# Mutating an antibody Fv against an Actinoplanes HTH crp-type protein

The starting design was an antibody Fv modelled against an HTH crp-type domain-containing protein from Actinoplanes, lying across a helical surface and a neighbouring strand-loop-strand segment.

Target sequence: MTDPHRQIVFAGGSPWAAFSQNEMYKLAGESSTGPLHIRVLFAAMGKMNAFGHAELRVGELARILGTVTDTGEVMACRRDSVSAAIKEAKSRGLIAPESKARCLVLRHHIFQKSTKDRWRCSVHDLD

Starting design: VH: QVQLVQSGAEVKKPGSSVKVSCKASGGTFSNNLIHWVRQAPGQGLEWIGRINLNSGTTNYNQKFKGRATITADKSTSTAYMELSSLRSEDTAVYYCARATQVRFMILEYWGQGTLVTVSS VL: QIQLTQSPSSLSASVGDRVTITCSASSSVDYLYWYQQKPGKAPKAWIYNFDQLESGVPSRFSGSGSGTDYTLTISSLQPEDFATYYCQQDDGRVYTFGGGTKVEIK

Structure prediction before any mutation:
Amino acid sequence: MTDPHRQIVFAGGSPWAAFSQNEMYKLAGESSTGPLHIRVLFAAMGKMNAFGHAELRVGELARILGTVTDTGEVMACRRDSVSAAIKEAKSRGLIAPESKARCLVLRHHIFQKSTKDRWRCSVHDLD
Amino acid sequence: QVQLVQSGAEVKKPGSSVKVSCKASGGTFSNNLIHWVRQAPGQGLEWIGRINLNSGTTNYNQKFKGRATITADKSTSTAYMELSSLRSEDTAVYYCARATQVRFMILEYWGQGTLVTVSS
Amino acid sequence: QIQLTQSPSSLSASVGDRVTITCSASSSVDYLYWYQQKPGKAPKAWIYNFDQLESGVPSRFSGSGSGTDYTLTISSLQPEDFATYYCQQDDGRVYTFGGGTKVEIK
Repeated sequence: MTDPHRQIVFAGGSPWAAFSQNEMYKLAGESSTGPLHIRVLFAAMGKMNAFGHAELRVGELARILGTVTDTGEVMACRRDSVSAAIKEAKSRGLIAPESKARCLVLRHHIFQKSTKDRWRCSVHDLD
Repeated sequence: QVQLVQSGAEVKKPGSSVKVSCKASGGTFSNNLIHWVRQAPGQGLEWIGRINLNSGTTNYNQKFKGRATITADKSTSTAYMELSSLRSEDTAVYYCARATQVRFMILEYWGQGTLVTVSS
Repeated sequence: QIQLTQSPSSLSASVGDRVTITCSASSSVDYLYWYQQKPGKAPKAWIYNFDQLESGVPSRFSGSGSGTDYTLTISSLQPEDFATYYCQQDDGRVYTFGGGTKVEIK
């Protein structure tokens, strides 16, 4: 193998499988996927970069977690419900403690992405 | 396997009405919306409105309010778009279209289009 | 109702060129989509939610932008990319299309 990108390797050579980020992001927006904190995980998986940072637009997570009317109107999830879902996802170890609504962070020992990108995000300080 | 099949081309006189049908078949969809979009010759796309095939609830582009009527027959999975008081500028290809997702409702499936020609 | 202004309305470029198409919104949008349309055909869904490629869309395509200014970029234009590209917004209620950008191969 001559791939110039860093290969994905987990501790002890543990096996892994790949999933489409686009499909994970679609699942985040479907209420049938599961409770809000699981859908937060899928949003993070669908948007994460090589550093595990999933940067989201203003209001994007609230809209993804919200409800949709029978005419197709998106009713954004309440701010406190989004905050609670993020907190629950953190408490379950699904996302990192520094995660925020504007940038969800996945732990590298569980989730990895192969790429040349050096940009983390516009939300988190590197210090 | 997913198909949206529209009724055939129509030639209409100014002041009359046209009713275009769109039969949905195949696939499994999370949302039940059928959209109508038109395109005049050499011009861009214009959203007319949408209908929920289950509830019959509609939403319209303000431009077409009062002239367009979108209906559905749930038993045949068919949507209809009727445009009244036709003018020559209503000459266009009329498309029905459908999204597969509930949240990201990009129109992934399109009918073949129905040319409606309005001429004296 | 949000208006979308696409620029340029048309462009000519050579195979291998980097092509950038812009879409400016009159106010903030909740979702922005891109479509590709070839002559005589219905539009094809191309990019959803600002920057997510539809299945089968080549990786030379990308979407970007923030605020009210959005772009579709083709990093290395191919002969099959000759088409008209439309942006479309979803503000949670109403769909609006941009006027389109016709990409012609020199």

Numbering runs sequentially along each chain, without an antibody numbering scheme. Binder residues are marked heavy or light, and the rest belong to the target.

Heavy CDR-H1 and CDR-H2 met the target loop at D70 and T71. CDR-H3 reached from the helical residues Y25, K26, G29 and I64 to the strand residues V68 and G72. The light chain lay mostly along the helices, pairing light D30 with target R63 and light D51 with target K47.

Every structure and effect described here came from computational prediction, and none was measured.

## 1. Heavy N52T

Against the target, the heavy N52T candidate was predicted to perform far worse than the starting design. In CDR-H2, heavy N52 had hydrogen-bonded to the backbone of target D70. Threonine branches early and holds its polar group closer to the main chain, so it may have been unable to reach that partner. The mutant could not be placed reliably, which left this an inference.

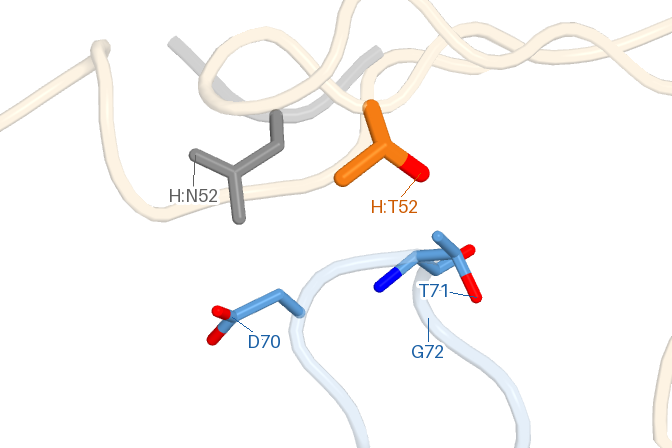
Heavy N52T beside target D70, T71 and G72, with the old side chain gray, the new one orange and target residues blue. Only one of the repeated predictions is pictured each time, with dashes for its possible hydrogen bonds; the text goes by what most predictions agree on, which may be fewer bonds.

## 2. Heavy M105T and light R93N

With heavy M105T and light R93N in place, predicted binding was weaker than for the starting design, still the current lead. Heavy M105 in CDR-H3 had rested against target G72, and light R93 in CDR-L3 against E73. Neither shorter replacement kept a consistent contact. The light D30 salt bridge to R63 and the light N49 hydrogen bond to E60 also went. Lost reach was a plausible cause, though neither mutation could be blamed alone.

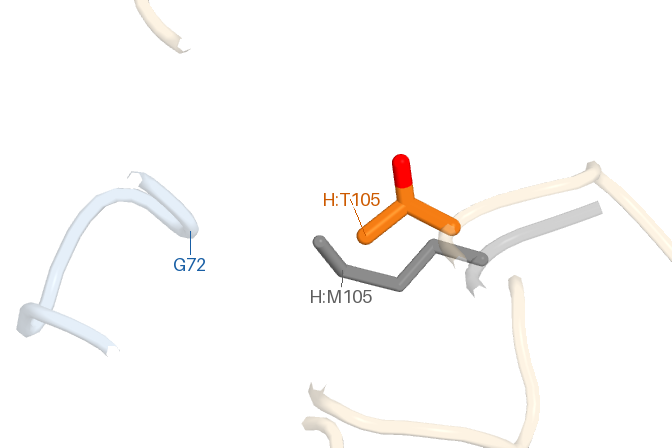
Heavy M105T beside target G72.

## 3. Heavy R103V and light Y31W

The computed verdict on heavy R103V with light Y31W was that the pair stabilized binding. Heavy R103 in CDR-H3 had hydrogen-bonded to the backbone of target G29, R63, I64 and G66, but it also put a positive charge near target R39. Valine gave up those bonds and nestled against G29, I64, G66 and V74. In CDR-L1, light W31 kept the tyrosine's contact with R63 and extended to V74, while heavy V102 gained a backbone hydrogen bond to E30.

Less charge repulsion and more nonpolar contact may have outweighed the lost bonds, though the mutations were not tested separately. Both were carried forward in the new lead.

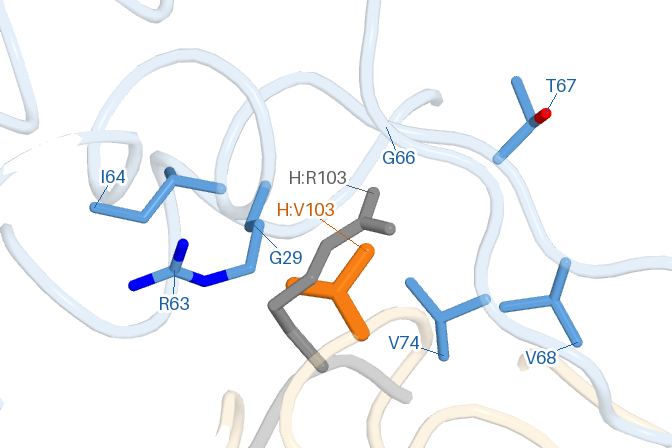
Heavy R103V among target G29, R63, I64, G66, V68 and V74.

## 4. Light L53N

What light L53N did, basically, was leave predicted binding as it was. Light L53 in CDR-L2 had bonded to target N22 through its backbone, so its side chain probably mattered little. Asparagine only grazed N22, but light Q52 picked up a hydrogen bond to that residue and light Y48 gained one to the K26 backbone, perhaps compensating. The mutation was not kept.

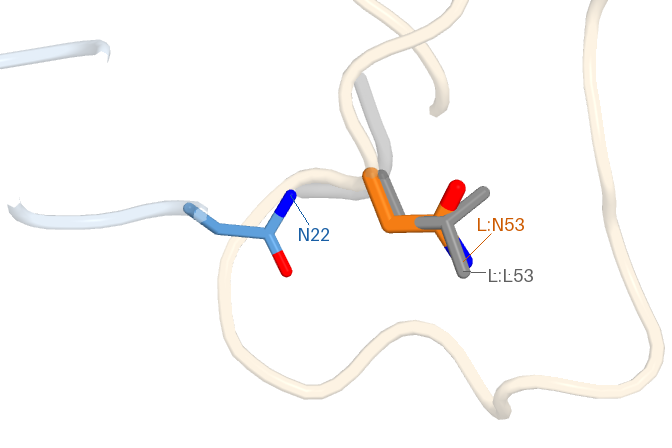
Light L53N beside target N22.

## 5. Heavy Q101Y

Heavy Q101Y, applied to the current lead, yielded a binder predicted to be looser. The CDR-H3 glutamine had leaned on target K26, and tyrosine touched both K26 and E30. Heavy E108 also gained a salt bridge to K26. However, heavy L33 lost G72, heavy F104 lost G29, and light D30 lost its salt bridge to R63. The bulky ring may have shifted the Fv, buying local contact at the expense of the wider fit.

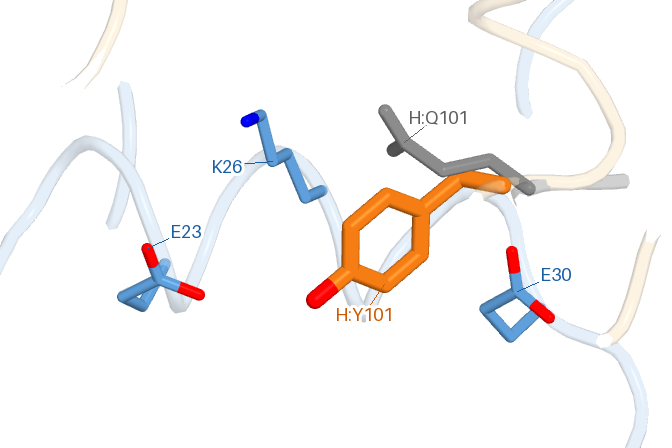
Heavy Q101Y near target E23, K26 and E30.

## 6. Heavy R50Q and light Q52L

Grafting heavy R50Q and light Q52L onto the current lead greatly loosened its modelled grip. Heavy R50 in CDR-H2 had hydrogen-bonded to the backbone of target T71 and G72, while light Q52 in CDR-L2 lay against Y25. The mutations shortened a hydrogen-bond donor at one site and removed a polar amide at the other. No dependable binding arrangement emerged, so the contacts could not show which mattered more.

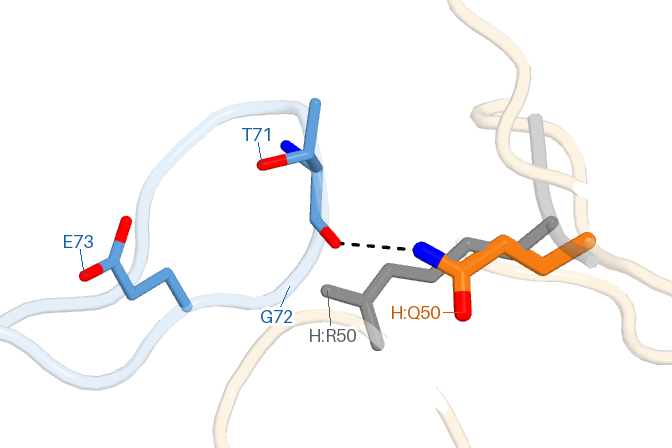
Heavy R50Q beside target T71, G72 and E73.

## 7. Light N49H

The light N49H candidate performed worse than the current lead in the prediction. At this CDR-L2 position, histidine preserved the asparagine's hydrogen bond to target Y25 and added contact with E60. The contacts did not explain the decline, although a rigid ring may fit less comfortably than a small amide between these helical residues.

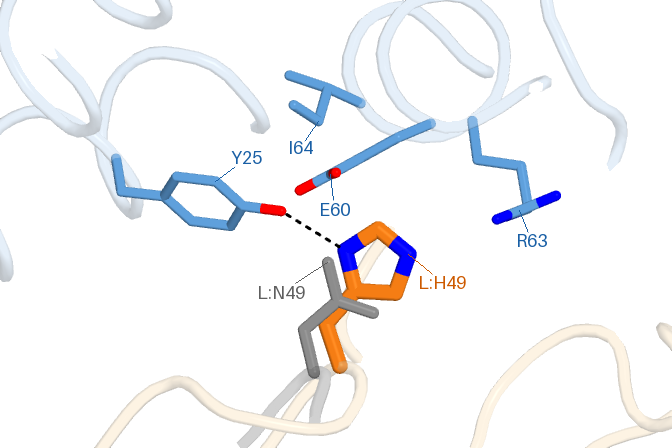
Light N49H near target Y25, E60, R63 and I64.

## 8. Heavy V102Q

With heavy V102Q in place, computed binding was stronger than for the current lead. The CDR-H3 valine had touched target E30 and V68, with its own backbone bonded to E30. Glutamine retained the E30 interactions and added hydrogen bonds to the S31 side chain and the backbones of S31 and G66. Its longer, polar side chain apparently reached loop groups that valine could not bond with. This candidate became the current lead.

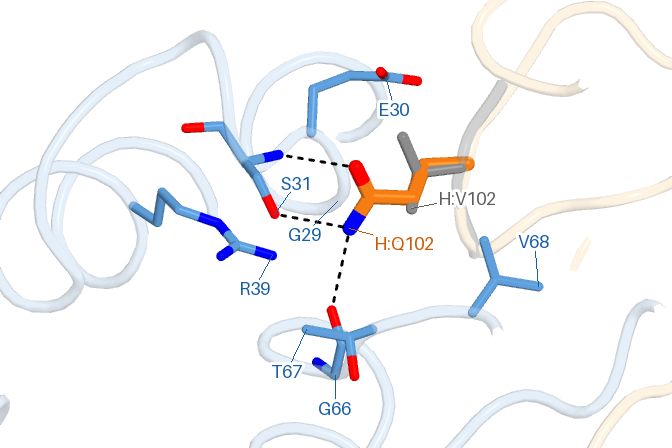
Heavy V102Q among target E30, S31, G66 and V68.

## 9. Light R93W

Light R93W came out as destabilizing for predicted binding. Tryptophan lay against target E73 as arginine had, but light D30 lost its salt bridge to R63 and light Y48 lost its hydrogen bond to the N22 backbone. Heavy Q102 gained contact with V68. A flexible, positive side chain may suit the acidic E73 better than a broad ring, even though the arginine had formed no salt bridge there.

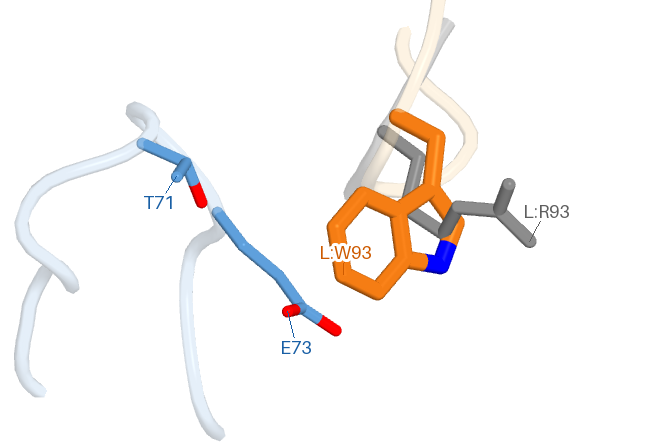
Light R93W beside target T71 and E73.

## 10. Heavy R50Q

What heavy R50Q did on its own was reduce predicted binding. Glutamine still bonded to the backbone of target T71 but lost the arginine's contact with G72. Heavy L33 moved from G72 to T71, and the hydrogen bonds from heavy Q102 to G66 and light D30 to R63 disappeared. Arginine's length probably helped seat this part of the target. The drop was milder than in candidate 6, but the lead had changed, so the difference could not be pinned on light Q52L.

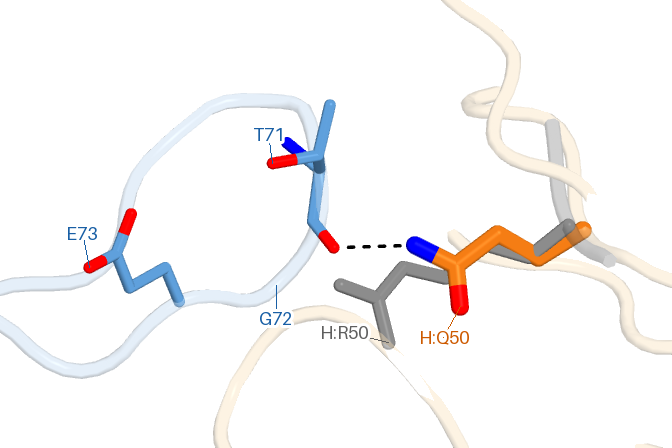
Heavy R50Q with target T71, G72 and E73.

## 11. Heavy V103M and light F50W

Heavy V103M and light F50W together yielded a binder predicted to be equivalent to the current lead. Methionine kept the valine's contacts with target G29 and V74, traded I64 for G66, T67 and V68, and made a backbone-to-backbone hydrogen bond with G29. In CDR-L2, light W50 stayed against R57 and also reached E60. Meanwhile, heavy Q102 lost its bond to G66 and light D30 its backbone bond to R63. Gains and losses may have cancelled, and neither mutation was kept.

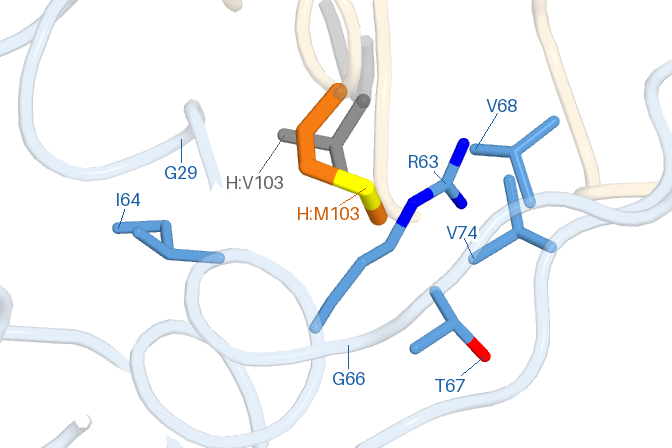
Heavy V103M among target G29, I64, G66, T67, V68 and V74.

## 12. Light F50D

Putting light F50D into the current lead loosened its predicted grip. Phenylalanine had lain against target R57, and aspartate formed a salt bridge with it instead. Light W31 exchanged V74 for I64, and light D30 lost its backbone bond to R63, although CDR-H3 gained some packing. Charged groups pay to shed water when they pair, so the salt bridge may have been worth less than the aromatic surface it replaced.

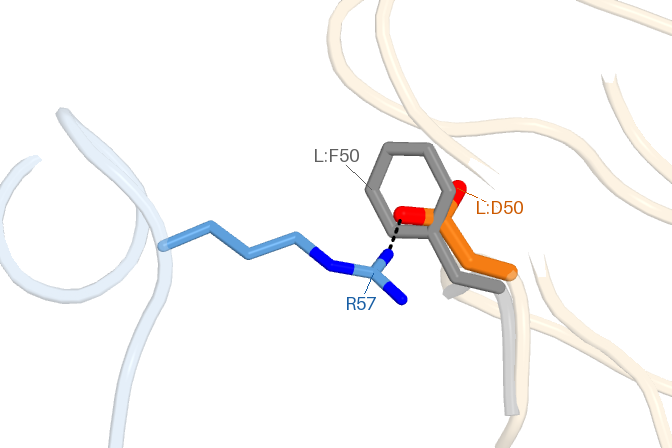
Light F50D beside target R57.

## 13. Heavy M105Q

Against the target, the heavy M105Q candidate was predicted to perform better than the current lead. Methionine had simply rested on target G72, whereas glutamine hydrogen-bonded to its backbone. Glycine leaves its main chain accessible, which likely suited a polar side chain of about methionine's length. The shorter threonine in candidate 2 had made no lasting contact here. Although heavy Q102 lost its bond to G66, this candidate became the current lead.

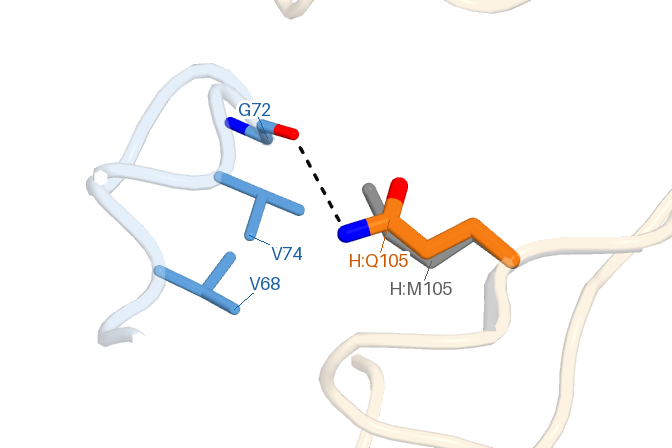
Heavy M105Q near target V68, G72 and V74.

## 14. Heavy T57S

With heavy T57S in place, modelled binding was about the same as for the current lead. The CDR-H2 threonine had touched target T71, while serine contacted D70 and hydrogen-bonded to it. Removing the methyl group seemed to exchange one modest loop interaction for another, and threonine stayed in the lead.

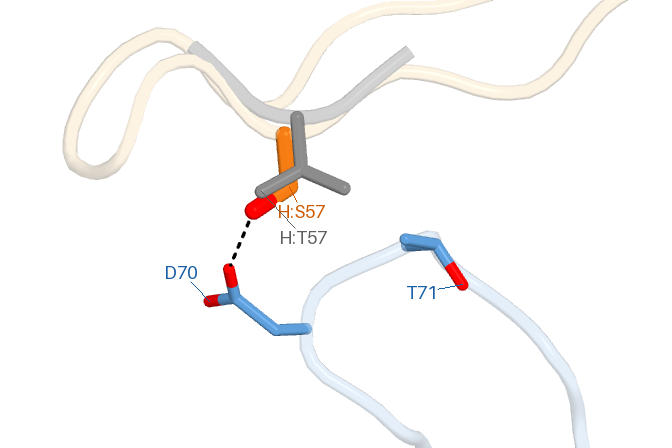
Heavy T57S beside target D70 and T71.

## 15. Light Q52I

The verdict on light Q52I was neutral for predicted binding. Isoleucine kept the glutamine's contact with target Y25 and also touched N22. This suggested that the position needed no amide and gained little from extra nonpolar surface. The mutation was not carried forward.

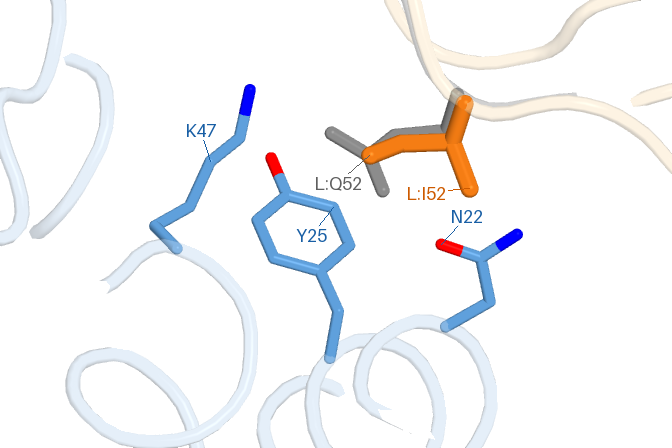
Light Q52I near target N22, Y25 and K47.

## 16. Light F50D

What light F50D did, this time in the lead carrying heavy Q105, was sharply reduce predicted binding. Aspartate again replaced aromatic contact with a salt bridge to target R57. As before, light D30 lost its backbone bond to R63 and light W31 traded V74 for I64, but now light Y48 also lost its bond to N22. Light D51 already paired with R57 in the lead, so an adjacent acid may have offered little to offset the missing ring.

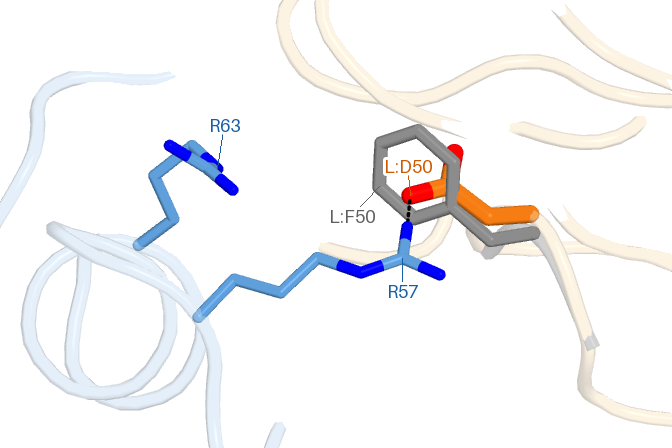
Light F50D with target R57.

## The best design and what the target favors

Candidate 13 was the best overall, with far better predicted binding than the start. It carried heavy V102Q, heavy R103V, heavy M105Q and light Y31W.

Final design: VH: QVQLVQSGAEVKKPGSSVKVSCKASGGTFSNNLIHWVRQAPGQGLEWIGRINLNSGTTNYNQKFKGRATITADKSTSTAYMELSSLRSEDTAVYYCARATQQVFQILEYWGQGTLVTVSS VL: QIQLTQSPSSLSASVGDRVTITCSASSSVDWLYWYQQKPGKAPKAWIYNFDQLESGVPSRFSGSGSGTDYTLTISSLQPEDFATYYCQQDDGRVYTFGGGTKVEIK

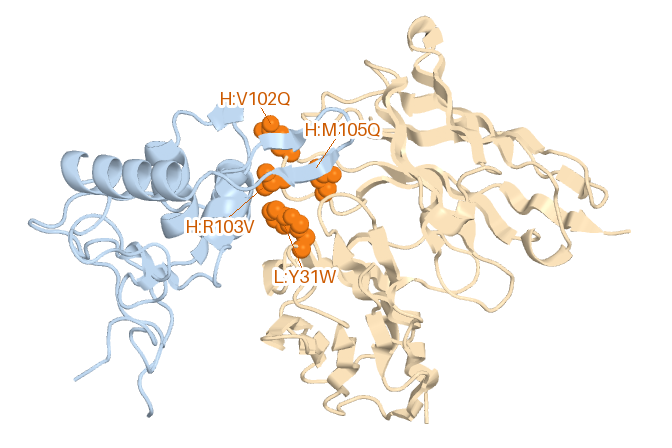
The whole final complex, with the target pale blue, the binder pale orange and side chains that differ from the start as orange spheres.

In CDR-H3, the predictions favored long, neutral, polar side chains where target backbone was within reach: glutamine at heavy 102 for the S31 region and at heavy 105 for G72. Between them, they favored a nonpolar heavy 103 against G29, I64 and V74, together with tryptophan at light 31 over R63 and V74. Those last choices were supported only as a pair.

Around this core, the predictions favored keeping heavy N52 and heavy R50 on the backbone of the D70 and T71 loop, a small amide at light 49 for Y25, an aromatic ring at light 50 against R57, and arginine at light 93 beside E73. Light D30 was never mutated, but its bonds to R63 were disrupted in many weaker candidates. Heavy 57, light 52 and light 53 tolerated the single substitutions tried.

The changes to avoid, by these predictions, were shortening the reach of residues holding the D70 to G72 stretch, putting bulky rings at heavy 101, light 49 or light 93, and trading the light 50 ring for a salt bridge. A positive charge near target R39 was also suspect, and extra local contact often failed to pay when it disturbed the fit elsewhere.